# Designing a nanobody against a bacterial ABM domain-containing protein

Target, a bacterial ABM domain-containing protein: MSKKVYCIAQFLPKPGQEQALFQVLQALEPNTLREDGCQQYIVTRHIPSPFAEGESFPIVFNEIWRDMASFEAHCQRTEIKSFFERYCLAEDGLAAKWNVCVYSDEPAQYERSPPPGLTLMQ

Starting nanobody, numbered sequentially along its chain: QLQLVESGGGLVQAGGSMRLSCAASGTLSVDVMGWHRQAPGKQRELVAKIDGGSTEYDDSVKGRFTISRDNTKNTVYLQMNSLKVEDTAVYYCAARYEKVPFPWYWGQGTQVTVSS

Backbone model:
């Protein structure tokens, strides 16, 4: 059975580049939403709330993929590689920092190390 | 889009030497370059890679193969000395950028055949 993959891709724009970076990221949505296995692909902005005081990058993609294979196929698309090369890796790009993480809502099996200050034996 | 162009493969007698070259086309300097090989009936395996000043070699080629890189040309080399019949494989150039969510770029491969 396929396991859904949730992806959070976070971007810190260079000074003065937030709107430009957001627009470039949003432009990735139409072709990505047509990919086999794309279930959600939307760029969002961090907003303040007194009920959610956590820190966040200013710009975050919220993605859902049918399985790991569909996520990995997405990452290998020319448009996606070109975005990173042009706007993230290039010296004159728009992003200062980025961070891409994936998550599962399935039970995990870990090889465990205890957290600092805690020893757990299973 | 990053393209990798290999050259230098071919036929060589056991005990001989051969040098492979791979140039990365494009405007950006890649972070890691290397060589993998795939012998008939085997899985593709790392031969050597270079990441900044650090090199890594498969145990079967240590002391015989040397990886080097010319960052001004975005080009990696594999000097292969004391070649053995078991070194026969398709050799693939590989490159990647760090901290991006996509895998290695691969060349099309070049055949190296070591005859006894």
């Amino acid at each position: 059975m396929s396991k859904k993959v949730y992806c959070i891709a976070q971007f810190l724009p260079k000074p003065g580049q937030e709107q430009a970076l957001f627009q470039v990221l949003q432009a990735l949505e139409p072709n990505t939403l047509r990919e086999d296995g794309c279930q959600q692909y939307i760029v969002t902005r961090h907003i303040p709330s007194p009920f959610a005081e956590g820190e966040s990058f200013p710009i975050v993609f919220n993605e859902i993929w049918r399985d790991m294979a569909s996520f990995e196929a997405h990452c290998q698309r020319t448009e996606i590689k070109s975005f990173f090369e042009r706007y993230c890796l290039a010296e004159d790009g728009l992003a200062a920092k980025w961070n891409v993480c994936v998550y599962s809502d399935e039970p995990a099996q870990y090889e465990r190390s205890p957290p600092p200050g805690l020893t757990l034996m299973q | 889009q990053l393209q990798l162009v290999e050259s230098g493969g071919g036929l060589v007698q056991a005990g001989g030497s051969m040098r492979l070259s791979c140039a990365a086309s494009g405007t950006l300097s890649v972070d890691v370059m290397g060589w993998h090989r795939q012998a008939p009936g085997k899985q593709r395996e790392l031969v050597a890679k270079i990441d900044g000043g650090s090199t890594e070699y498969d145990d079967s080629v240590k002391g015989r193969f040397t990886i080097s890189r010319d960052n001004t040309k975005n080009t990696v080399y594999l000097q292969m000395n004391s070649l053995k019949v078991e070194d026969t494989a398709v050799y693939y150039c590989a490159a990647r950028y760090e901290k991006v969510p996509f895998p290695w770029y691969w060349g099309q491969g070049t055949q190296v055949t070591v005859s006894s």

All structures and binding effects described here are computed predictions, not experimental measurements.

## CDR3 and the target's helices and strands

Variant 1. In the binder's CDR3 loop, Tyr97 rests against target Glu85 and Leu89, and Val100 against target Phe84 and Leu89. What follows from changing Tyr97 to Met and Val100 to Ile?

Prediction: The modelled interface deteriorates sharply, and the starting design remains the running best. The nanobody can no longer be placed reliably on the target. Both new side chains are hydrophobic, so shape may matter here, though either replacement could be responsible.

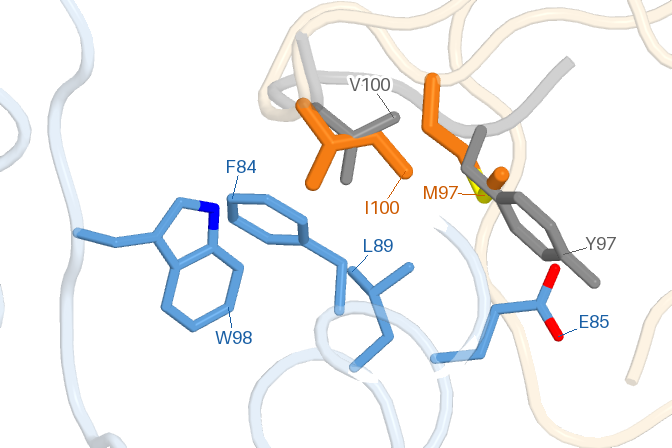
Binder Val100 to Ile and Tyr97 to Met, with old side chains gray, new ones orange, and target Phe84, Glu85, Leu89 and Trp98 blue. The close-ups each come from a single predicted structure, whose polar contacts are dashed; a bond that most other predictions lack is treated as absent in the text.

Variant 2. Binder Pro101 touches target Phe84 and Val100, while binder Tyr105 lies against target Lys81 and hydrogen-bonds to Glu85. How do Pro101 to Lys and Tyr105 to Arg fare?

Prediction: The pair is predicted to be very harmful, and no dependable pose emerges. Plausibly, lysine's charge suits the nonpolar patch poorly, or arginine is repelled by target Lys81.

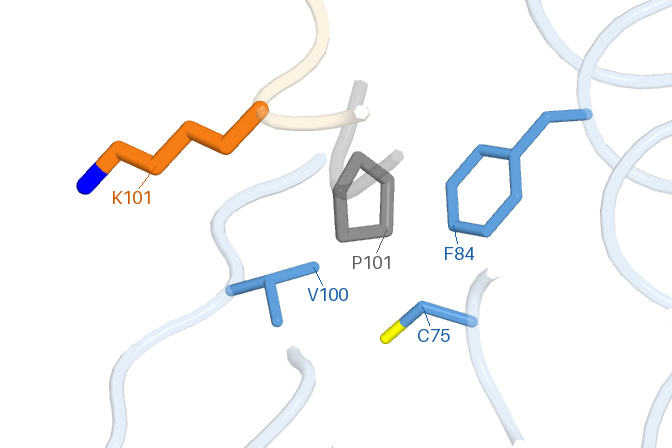
Binder Pro101 to Lys, laid onto the earlier design's pose, with target Cys75, Phe84 and Val100.

Variant 3. Binder Lys99 makes a backbone hydrogen bond to target Trp98, and binder Tyr105 meets target Lys81 and Glu85. What about Lys99 to Phe with Tyr105 to His?

Prediction: The modelled interface deteriorates greatly, leaving the binder's placement uncertain. A backbone bond does not require lysine, so the shorter histidine may be failing to reach target Glu85, but the new phenylalanine could also interfere.

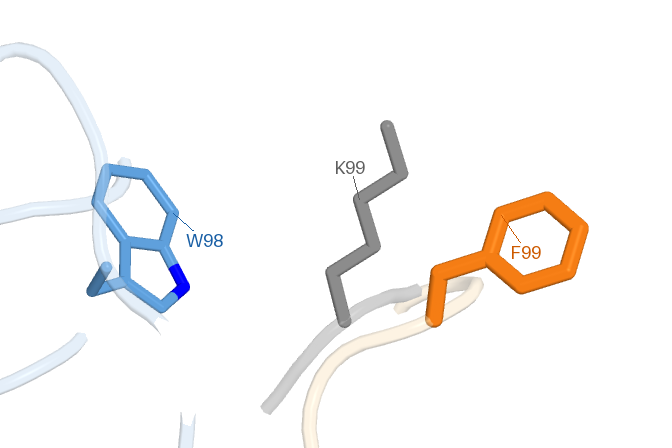
Binder Lys99 to Phe, overlaid on the earlier design's pose, with target Trp98.

## CDR1 and the CDR3 residues near target Gln76

Variant 4. Binder Val30, in CDR1, has no consistent target contact, and binder Pro103 leans on target Gln76. What is the effect of Val30 to Pro and Pro103 to Asn?

Prediction: The modelled interface improves, and both replacements enter the running best. Pro30 still has no regular partner, and Asn103 only grazes target Gln76, so the contacts do not explain the gain. Proline restricts the backbone, and adding or removing one may favor a better loop shape.

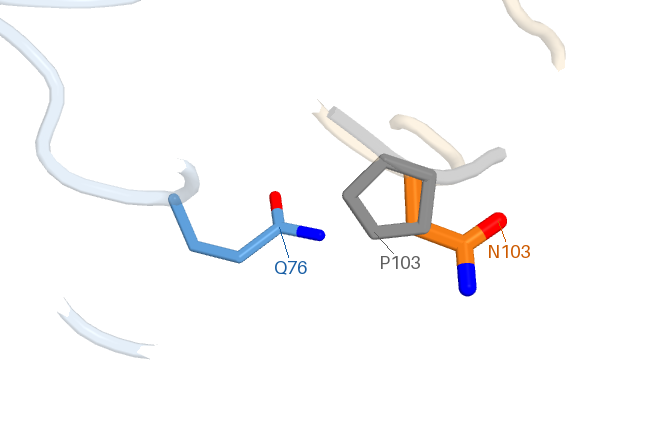
Binder Pro103 to Asn, with target Gln76.

Variant 5. Binder Tyr97 now touches target Leu89, while binder Asn103 brushes target Gln76. How does the design respond to Tyr97 to Ile and Asn103 to Tyr?

Prediction: Together they are predicted to be strongly harmful, with no credible pose to inspect. Branched isoleucine may be a poor substitute for the flat ring at 97, or tyrosine may be too bulky at 103.

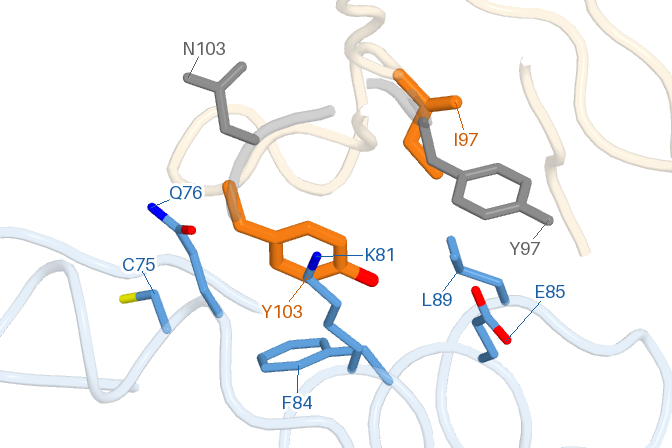
Binder Asn103 to Tyr and Tyr97 to Ile, with target Gln76, Lys81, Phe84, Glu85 and Leu89.

Variant 6. Binder Phe102 sits among target Cys75, Lys81 and Phe84, and its neighbor Asn103 skims target Gln76. What do Phe102 to Ile and Asn103 to Trp do?

Prediction: The modelled interface deteriorates severely, and the binder finds no clear position. Moving the aromatic bulk one residue along may leave a gap at 102 and crowd 103.

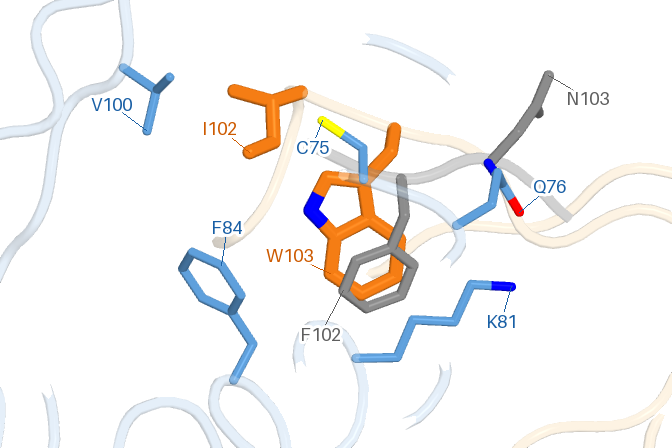
Binder Asn103 to Trp and Phe102 to Ile, with target Cys75, Gln76, Lys81, Phe84 and Val100.

Variant 7. Binder Leu28, in CDR1, contacts target Glu85 and Leu89, while binder Asn103 hardly reaches target Gln76. What comes of Leu28 to Val and Asn103 to Ile?

Prediction: This pair is predicted to be helpful and joins the running best. The pose shifts, with Val28 touching only target Leu89 and Ile103 settling against target Lys81 and Phe84. Backbone hydrogen bonds form from binder Leu2 to target Glu85 and from binder Phe102 to target Gln76, and binder Val100 reaches target Trp98. In exchange, binder Pro101 loses its contacts and Phe102 leaves target Lys81. Isoleucine plausibly suits the target's phenyl ring and the hydrocarbon stem of its lysine, although Val28 may share the credit.

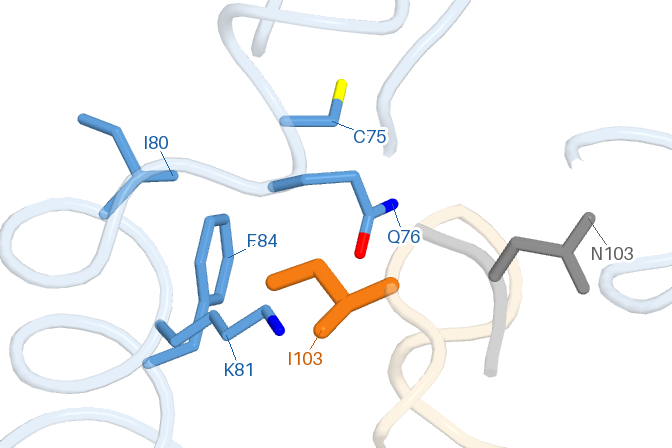
Binder Asn103 to Ile, with the old binder laid onto the new pose beside target Cys75, Gln76, Ile80, Lys81 and Phe84.

## Around target Lys81, Glu85 and Leu89

Variant 8. Binder Tyr97 touches target Leu89, and binder Tyr105 lies against target Lys81 and Glu85, hydrogen-bonding to the latter. What happens with Tyr97 to Leu and Tyr105 to Val?

Prediction: The modelled interface deteriorates drastically, and no trustworthy pose remains. These smaller side chains offer neither a ring nor a hydroxyl, and the loss could matter at either site.

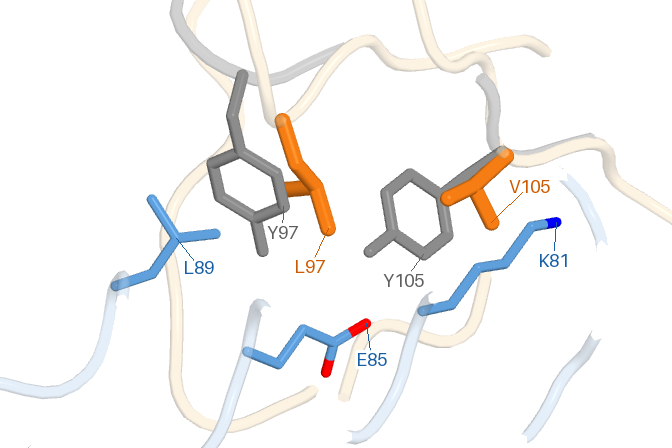
Binder Tyr105 to Val and Tyr97 to Leu, laid onto the earlier design's pose, with target Lys81, Glu85 and Leu89.

Variant 9. Binder Phe102 now contacts target Cys75, Phe84 and Val100, with a backbone bond to Gln76, while binder Tyr105 engages target Lys81 and Glu85. How do Phe102 to Met and Tyr105 to Asn compare?

Prediction: They are predicted to be very harmful, and the arrangement of the complex is unresolved. Flexible methionine may fill the ring's space poorly, and asparagine may be too short to bond to target Glu85.

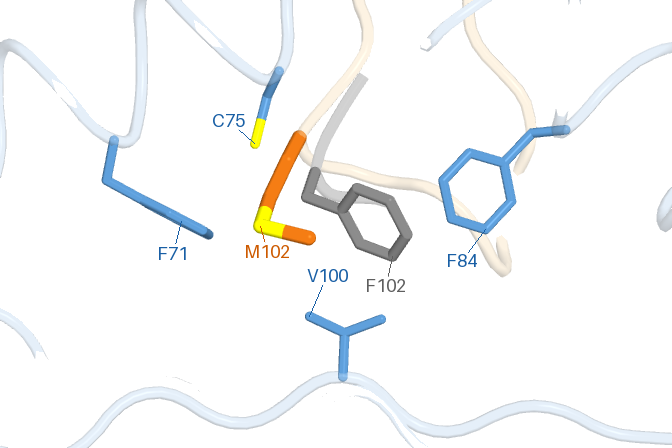
Binder Phe102 to Met, with target Phe71, Cys75, Phe84 and Val100.

Variant 10. Binder Val100 nestles against target Phe84, Leu89 and Trp98, and binder Tyr105 spans target Lys81 and Glu85. What results from Val100 to Ile and Tyr105 to Leu?

Prediction: The modelled interface deteriorates. Ile100 keeps valine's partners, but Leu105 retains only target Lys81. As the pose shifts, binder Leu2 and Thr27 gain contacts with target Glu85, while binder Gln1 leaves target Lys81 and Glu85, and Phe102 loses its bond to target Gln76. One likely cost is that leucine's side chain cannot hydrogen-bond.

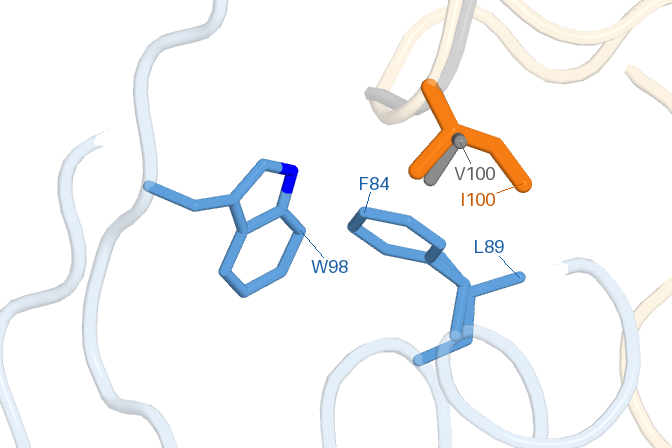
Binder Val100 to Ile, with target Phe84, Leu89 and Trp98.

Variant 11. Binder Ile103 rests on target Lys81 and Phe84, and binder Tyr105 on target Lys81 and Glu85. Where do Ile103 to Trp and Tyr105 to Asn lead?

Prediction: The combination is predicted to be highly harmful. In an altered pose, Trp103 lies against target Gln76 instead, and Asn105 loses target Glu85 and scarcely meets Lys81. Binder Gln1 also leaves those last two residues, and new contacts at binder 28, 97 and 101 do not compensate. Excess bulk at 103, insufficient reach at 105, or both could account for this.

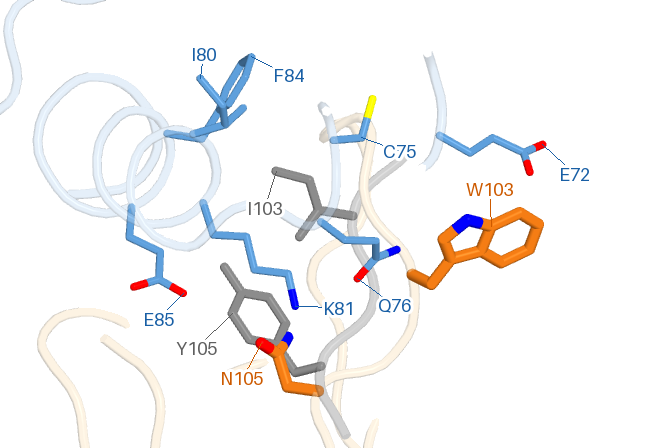
Binder Ile103 to Trp and Tyr105 to Asn, with target residues including Gln76, Lys81, Phe84 and Glu85.

Variant 12. Binder Arg96 has no lasting target contact, whereas binder Tyr105 touches target Lys81 and bonds to Glu85. What should be expected of Arg96 to Lys and Tyr105 to Trp?

Prediction: The pair is predicted to be harmless but no better, so the running best stands. Lys96 likewise lacks a steady partner, and Trp105 reproduces tyrosine's contacts, probably because it also combines a ring with a hydrogen-bond donor. Binder Ile103 gains target Cys75, while binder Gln1 leaves target Lys81 and Phe102 loses its bond to target Gln76.

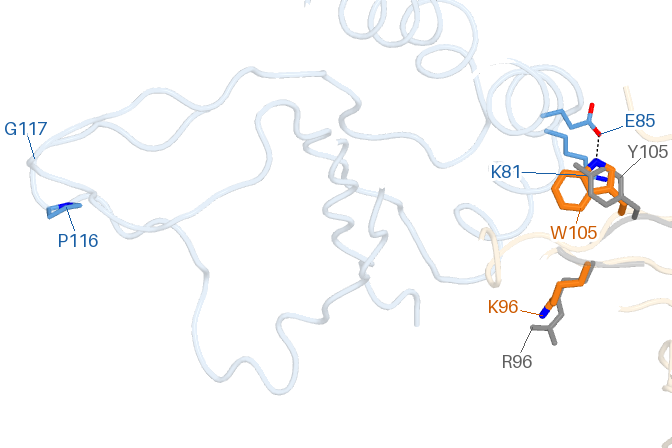
Binder Tyr105 to Trp and Arg96 to Lys, with target Lys81, Glu85, Pro116 and Gly117.

## Binder position 28 and the middle of CDR3

Variant 13. Binder Val28 touches target Leu89, and binder Trp104 makes backbone hydrogen bonds to target Gln76 and Lys81. What is the outcome of Val28 to Leu and Trp104 to Leu?

Prediction: The modelled interface improves, making this the running best. Both leucines keep their predecessors' contacts, which leaves the gain unexplained. The backbone bonds at 104 evidently do not need tryptophan, but the benefit could come from either position.

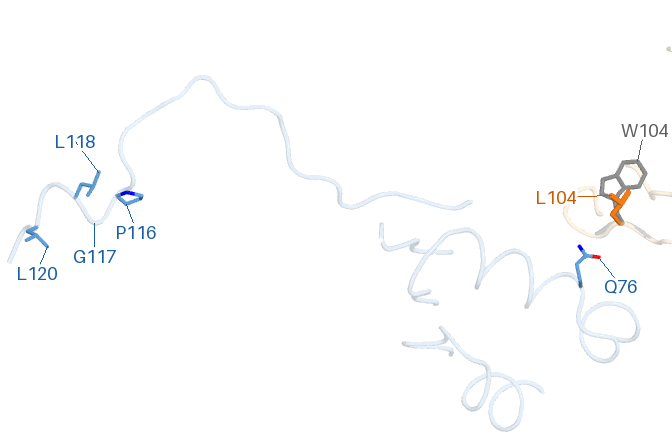
Binder Trp104 to Leu, with target Gln76, Pro116, Gly117, Leu118 and Leu120.

Variant 14. Binder Pro101 now has no persistent target contact, and binder Leu104 has backbone bonds to target Gln76 and Lys81. How do Pro101 to Ser and Leu104 to Trp turn out?

Prediction: These replacements are predicted to be harmful. Ser101 gains no partner, and Trp104 keeps only the bond to target Lys81. Tryptophan made both bonds earlier, so serine may be loosening the loop, though giving up Leu104 could carry its own cost.

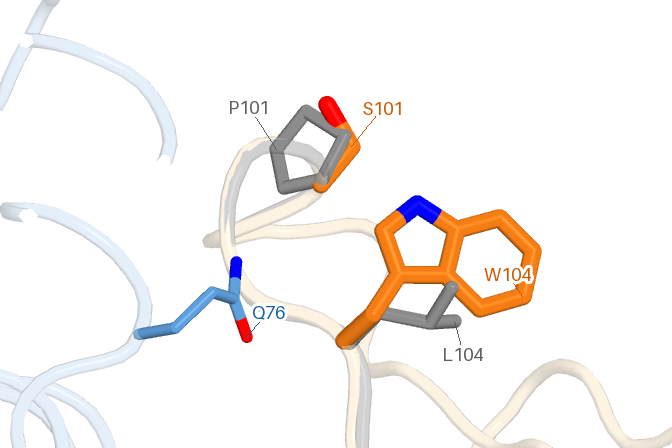
Binder Leu104 to Trp and Pro101 to Ser, with target Gln76.

Variant 15. Binder Leu28 meets target Leu89, while binder Phe102 fits against target Cys75, Phe84 and Val100 and has a backbone bond to Gln76. What about Leu28 to Pro with Phe102 to Leu?

Prediction: The modelled interface deteriorates markedly. Both residues keep their packing partners, but the bond to target Gln76 disappears. Variant 12 lost that bond without a net penalty, so a poorer fit of leucine or a proline-distorted CDR1 seems a likelier cause.

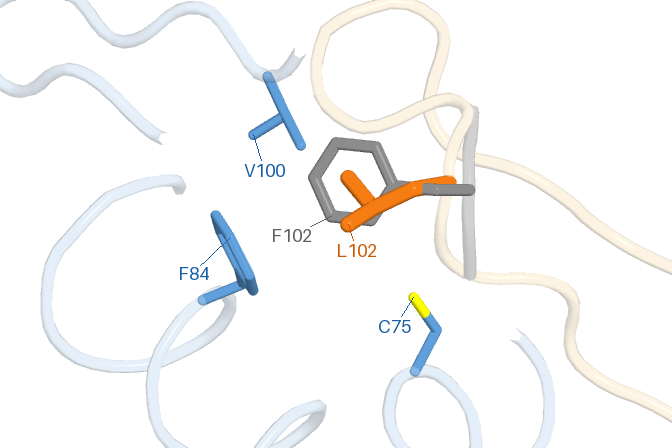
Binder Phe102 to Leu, with target Cys75, Phe84 and Val100.

Variant 16. Binder Val100 contacts target Phe84, Leu89 and Trp98, and binder Ile103 contacts target Lys81 and Phe84. What follows from Val100 to Thr and Ile103 to Trp?

Prediction: The pair is predicted to be severely harmful, yielding no convincing pose. Threonine resembles valine in shape but would bring a hydroxyl into nonpolar surroundings. Tryptophan at 103 is also suspect, having accompanied large losses in variants 6 and 11.

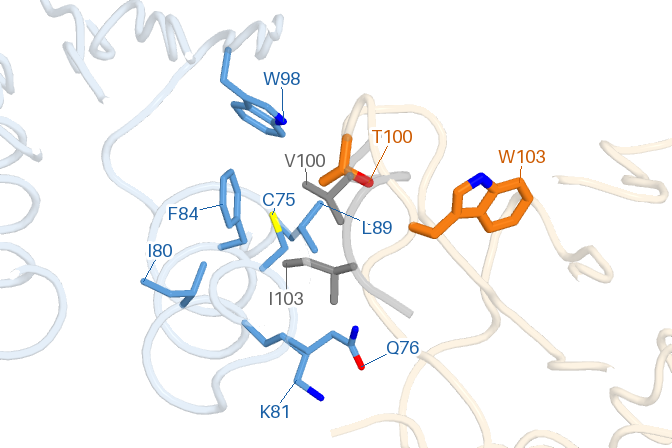
Binder Val100 to Thr and Ile103 to Trp, with target residues including Lys81, Phe84, Leu89 and Trp98.

Variant 17. Binder Leu28 lies on target Leu89, and binder Phe102 on target Cys75, Phe84 and Val100, with its backbone bond to Gln76. What do Leu28 to Ile and Phe102 to Ile bring?

Prediction: The modelled interface deteriorates, and neither replacement is kept. Ile28 adds target Ala90, while Ile102 loses target Phe84 but preserves the other contacts. The missing contact between aromatic rings is a plausible reason, although an effect of Ile28 cannot be excluded.

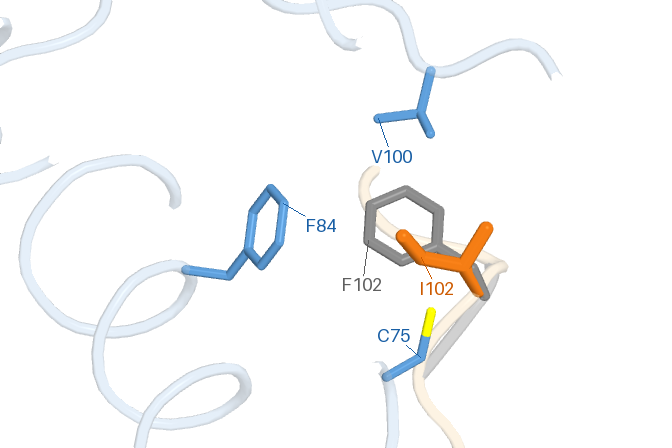
Binder Phe102 to Ile, with target Cys75, Phe84 and Val100.

## The whole interface

The overall best is variant 13: QLQLVESGGGLVQAGGSMRLSCAASGTLSPDVMGWHRQAPGKQRELVAKIDGGSTEYDDSVKGRFTISRDNTKNTVYLQMNSLKVEDTAVYYCAARYEKVPFILYWGQGTQVTVSS

It differs from the start by Val30 to Pro, Pro103 to Ile and Trp104 to Leu, position 28 having returned to leucine. The modelled interface improves greatly over the starting one and is predicted with moderate confidence.

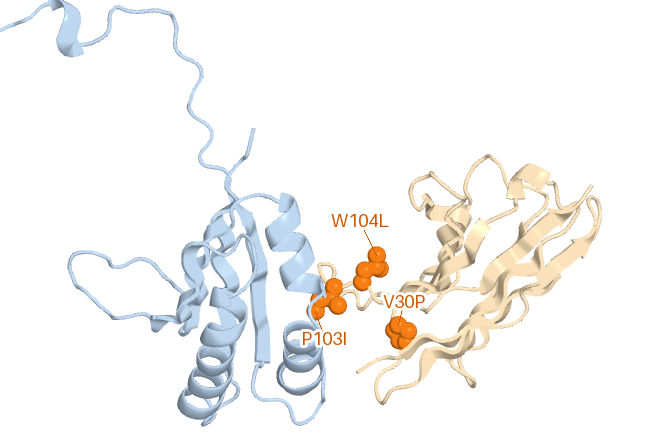
The final complex, with the target pale blue, the binder pale orange and side chains that differ from the start as orange spheres.

The predictions favor a binder whose CDR3 covers the target's nonpolar surface around Phe84. They prefer an aromatic phenylalanine at binder 102, against target Cys75, Phe84 and Val100, with compact hydrophobic residues nearby: valine at 100 and isoleucine at 103. At binder 105 they favor a ring that can lie on target Lys81 and donate a hydrogen bond to Glu85, as tyrosine and tryptophan do.

Binder Tyr97 and Leu28 cover target Leu89, and the framework's Gln1 and Leu2 add hydrogen bonds to target Thr78 and Glu85. Backbone bonds at binder 99, 102 and 104 suggest that loop shape matters too, and the favored design has prolines at 30 and 101 although neither steadily touches the target.

Because replacements came in pairs, these single-position preferences are inferences. Within that limit, the predictions argue against removing the rings at binder 97 and 102, placing large aromatics at 103, introducing polar or charged residues at 100 or 101, and using small, aliphatic or basic side chains at 105.